# Shaping a nanobody against a Wzt C-terminal domain

The target is a bacterial Wzt C-terminal domain-containing protein.

Target sequence: MDVKLAVLADYSNVSKEGKLNILGIFDAIHCRVFPATHPQMQLVMRLEALPVETGQPKKIEVTLVDSDGKQLFGISGQLELKTIKPGEPIRNNNILQLNNIVFEKPGDYAFHILIGDDLKETVPLKVIQIT

Starting nanobody, numbered sequentially along its chain: QWQLVESGGGLVQAGGSLRLSCTASGFTSDIGVMGWYRQTAGNEREWVAFIYRSGLAFYADSVKGRFTISRDNAKNTVYLQMNSLKPEDTAVYYCAANTRGGPYLGPRANYYWGQGTPVTVSS

All structures and binding outcomes here are predictions, untested by experiment.

## CDR2 and CDR3 along the target's strands

The first mutant carries L105F in CDR3 and is predicted to bind about as strongly as the starting design. Leucine lies against target L119, K120 and E121, whereas phenylalanine only grazes target T122, and binder P103 loses its backbone hydrogen bond to that threonine. The contacts do not explain why these losses cost so little. The start remains the running best.

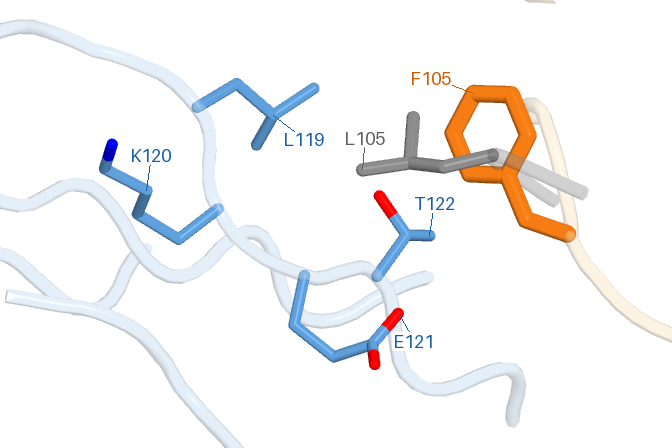
L105F beside target L119, K120, E121 and T122, with the old side chain gray, the new one orange and target residues blue. Here and below, any dashes link polar atoms that lie close in one sampled model; the text counts only contacts that most of the models share.

Under F58N in CDR2 and G102S in CDR3, predicted affinity goes up. F58 covers target H112, L114 and L119, while the smaller asparagine keeps only L119. G102 merely brushes target A110, but serine hydrogen-bonds to the backbone of target Y109 and rests against P124. That new anchor may outweigh the lost packing, though neither mutation is tested alone. Both are carried forward.

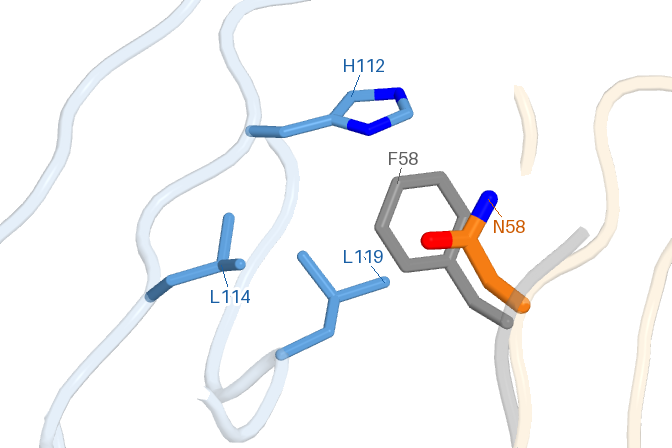
F58N beside target H112, L114 and L119.

## Around the target's D68 loop

The computed consequence of S54A with G101A is weakened binding. A54 keeps the backbone-to-backbone bond with target D68 and touches K70, but lacks the hydroxyl that also bonds to the D68 backbone. A101 trades glycine's backbone hydrogen bond to target D108 for packing against S67, D108 and Y109. Binder R53 gains a salt bridge to target D68, and binder S102 a hydrogen bond to target T122, apparently too little compensation. Neither mutation is kept.

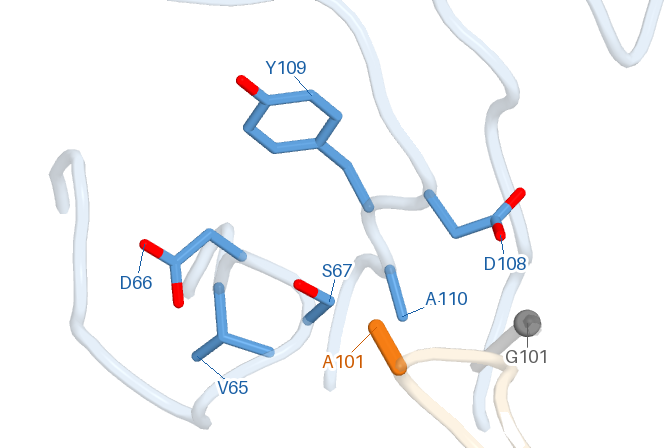
G101A near target S67, D108 and Y109, with the old binder laid onto the new pose.

Should G32K be made in CDR1, recognition of the target is expected to improve greatly. Glycine makes no steady contact, whereas lysine reaches target S67 and forms a salt bridge with D68, a plausible match for this acidic loop. Elsewhere, binder S54 gains a hydrogen bond to the backbone of target G69, and binder R100 a salt bridge with target D108. K32 joins N58 and S102 in the running best.

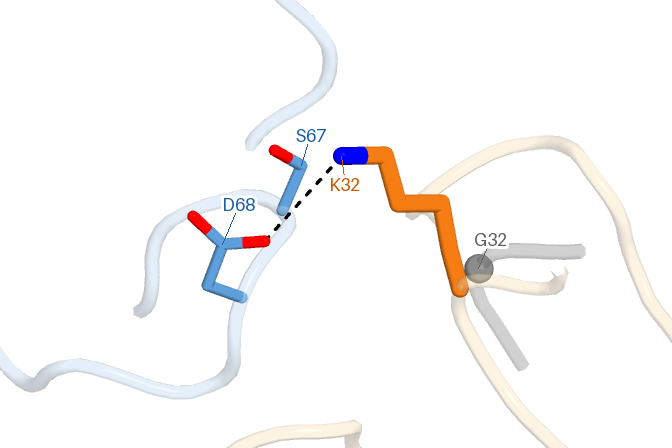
G32K beside target S67 and D68.

Y52R, in CDR2, seems to hurt predicted binding badly. Tyrosine nestles against target V65, S67, D68, G69 and H112, and hydrogen-bonds to the histidine. With arginine, the nanobody cannot be placed reliably on the target. Even beside an acidic loop, a flexible positive side chain appears to be a poor substitute for the ring.

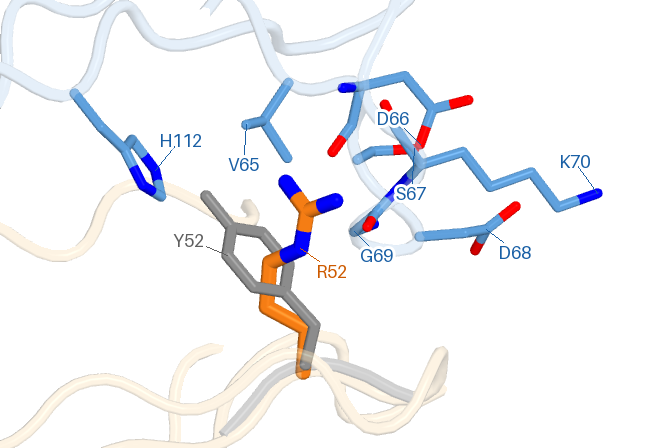
Y52R overlaid on the earlier pose, near target V65, D68, G69 and H112.

The Y52A change also seems to hurt severely in the prediction. Alanine removes both ring and hydroxyl, and again no convincing complex emerges. Since long and short replacements both fare poorly, tyrosine's particular fit between the target's loop and H112 probably matters. Y52 stays.

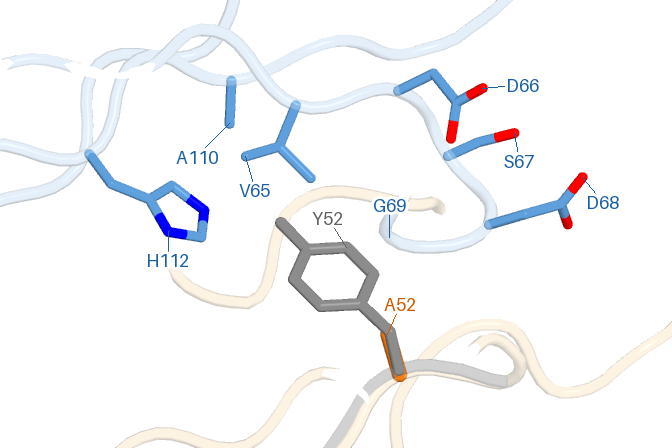
Y52A overlaid on the earlier pose, near target V65, S67, G69 and H112.

## The surface around target H112 and L119

Assessed for binding, the N58S mutant is predicted to do about as well as the running best. Serine touches target L119 just as asparagine does, suggesting that either small, neutral polar residue serves here. N58 is retained.

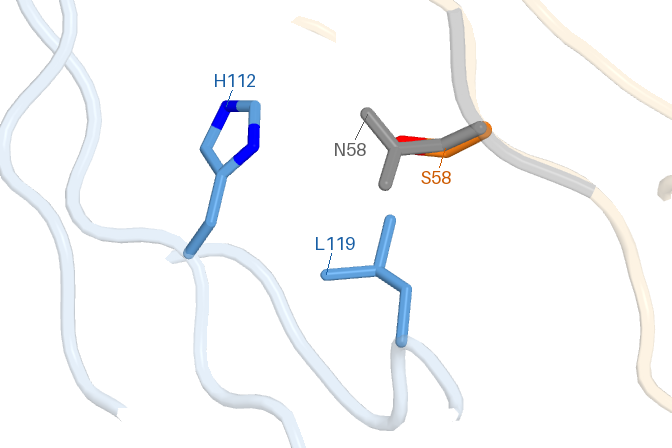
N58S beside target H112 and L119.

Under P103Q and L105E, modelled affinity drops steeply. In the running best, the P103 backbone bonds to target T122, and L105 leans on target L119 and K120. The mutant has no dependable pose. Losing proline may loosen CDR3, and glutamate may suit the leucine contact poorly, but their effects cannot be separated.

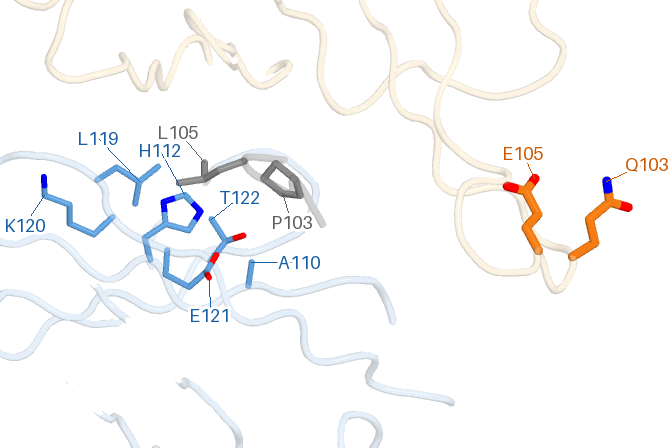
P103Q and L105E overlaid on the earlier pose, near target L119, K120 and T122.

Pairing R53H with L105Y results in greatly weakened predicted binding. Arginine and histidine alike only skim target D68. Tyrosine at 105 leaves target L119 and sits against K120 and E121. Binder K32 also loses its contact with target S67, and binder S102 its bond to target Y109. The larger ring may displace CDR3, although R53H could contribute.

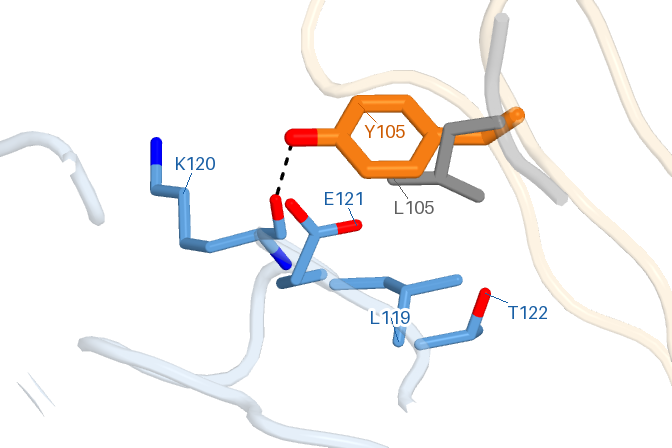
L105Y beside target L119, K120, E121 and T122.

Should F50I and L56E be made together, recognition is expected to deteriorate sharply. Binder F50 spans target H112 and L119, while binder L56 covers target V65 and G69. No reliable arrangement is found for the mutant. Shrinking one hydrophobic side chain and charging the other could each undermine the packing of CDR2.

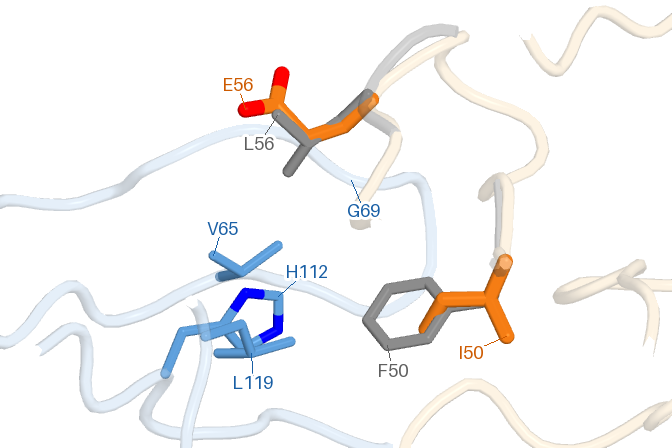
F50I and L56E overlaid on the earlier pose, near target V65, G69, H112 and L119.

## CDR3 and the neighbouring loops

R100V with P103T seems to hurt computed binding considerably. Valine cannot reproduce arginine's salt bridge and hardly reaches target D108. Threonine preserves the backbone bond to target T122, but binder S102 loses its bond to target Y109. Both the missing charge and an altered loop shape are plausible causes.

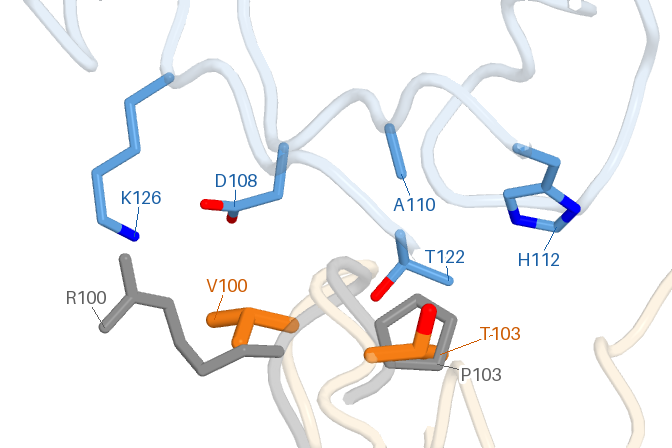
R100V and P103T near target D108, T122 and K126.

The L105F change, now made alongside K32, N58 and S102, is predicted to hurt greatly. Phenylalanine keeps leucine's contacts with target L119 and K120 and adds E121. However, binder W47 comes away from target L119, and binder S102 loses its bond to target Y109. The starting design, which tolerates this mutation, has no S102 bond to lose, which may explain the difference.

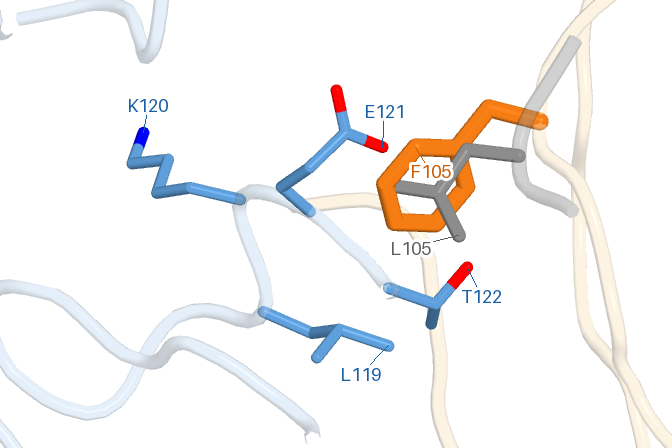
L105F beside target L119, K120, E121 and T122.

The mutant combining K32Y and L56S is predicted to bind far less strongly than the running best. Tyrosine cannot form lysine's salt bridge with target D68, and serine offers less surface than leucine to target V65 and G69. Either loss could be responsible, and the modelled complex is too uncertain to show new contacts.

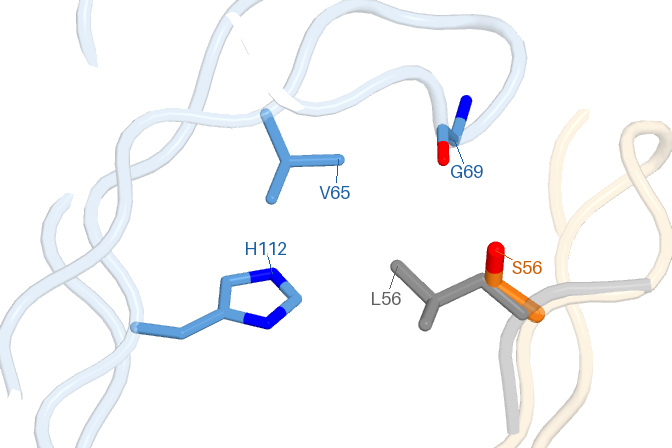
L56S overlaid on the earlier pose, near target V65, G69 and H112.

Under N58D and G101N, computed affinity falls a long way. Aspartate brings a negative charge to the contact with target L119, on an already acidic surface. Asparagine adds bulk where the binder's glycine backbone bonds to target D108. Without a trustworthy pose, both explanations remain tentative.

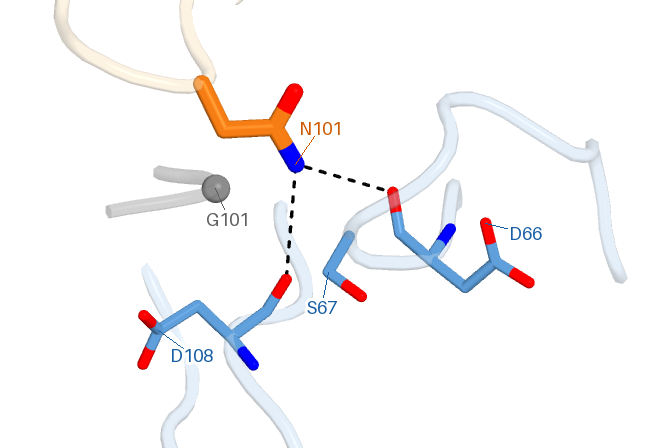
G101N near target D66, S67 and D108.

## Opposite target D108

The predicted consequence of R100G is much weaker binding. Arginine lies against target D108 and pairs with its charge, while glycine scarcely meets it. Binder L56 also loses target V65, and binder Y104 loses target P124. The salt bridge and packing apparently outweigh any repulsion between arginine and nearby target K126.

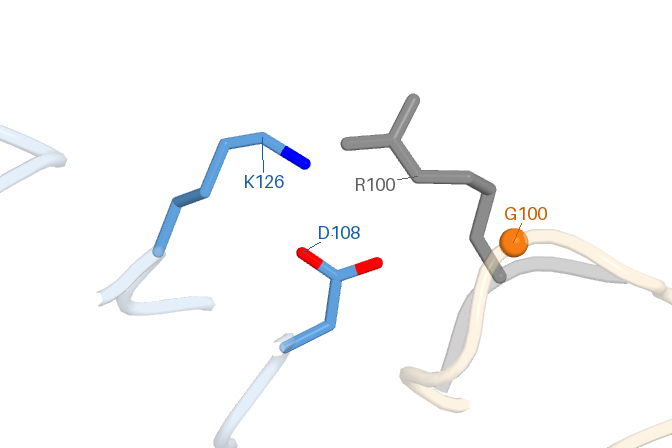
R100G beside target D108 and K126.

Should G101N be made alone, recognition is expected to deteriorate severely. Glycine's backbone bonds to target D108, but with asparagine the nanobody finds no well-defined placement. This mutation is therefore damaging even without N58D, perhaps because the loop needs glycine's small size or unusual backbone angles.

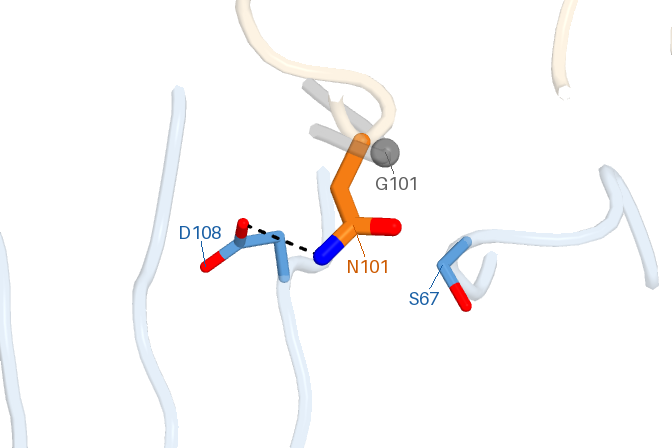
G101N beside target S67 and D108.

R100W seems to hurt predicted binding. Despite its size, tryptophan makes only glancing contact with target D108 and forms no salt bridge, and binder K32 slips off target S67. The loss is smaller than with glycine, so bulk may help, but it does not appear to replace the charge.

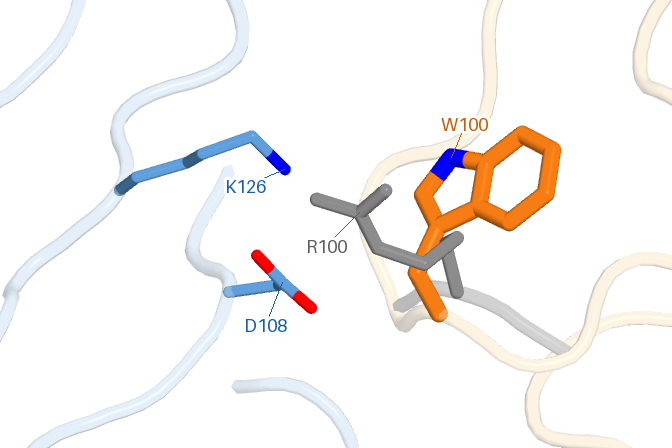
R100W beside target D108 and K126.

## The whole interface

The best design carries G32K, F58N and G102S, and is predicted to bind far better than the start, with a confidently modelled interface.

Final sequence: QWQLVESGGGLVQAGGSLRLSCTASGFTSDIKVMGWYRQTAGNEREWVAFIYRSGLANYADSVKGRFTISRDNAKNTVYLQMNSLKPEDTAVYYCAANTRGSPYLGPRANYYWGQGTPVTVSS

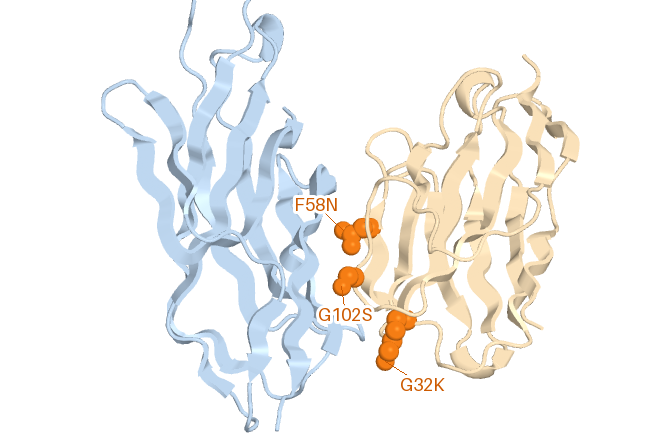
The final complex, with the target pale blue, the binder pale orange and the side chains introduced by G32K, F58N and G102S as orange spheres.

At the target's D68 loop, the predictions favor lysine at binder position 32, tyrosine at 52 and, less certainly, serine at 54. Hydrophobic binder residues W47, F50, L56 and L105 cover the surface formed by target V65, H112 and L119, while binder position 58 accepts asparagine or serine. Framework residues D61 and K64 pair with target K120 and D118, though their importance is untested.

In CDR3, the predictions favor arginine at 100 and glycine at 101 facing target D108, followed by S102, P103 and Y104 against target Y109, T122 and P124. They argue against replacing Y52, removing the charge at 100, enlarging 101, or putting an aromatic ring at 105 in the improved design. Acidic residues at binder positions 56, 58 and 105 also look unfavorable, although each appears only alongside another mutation.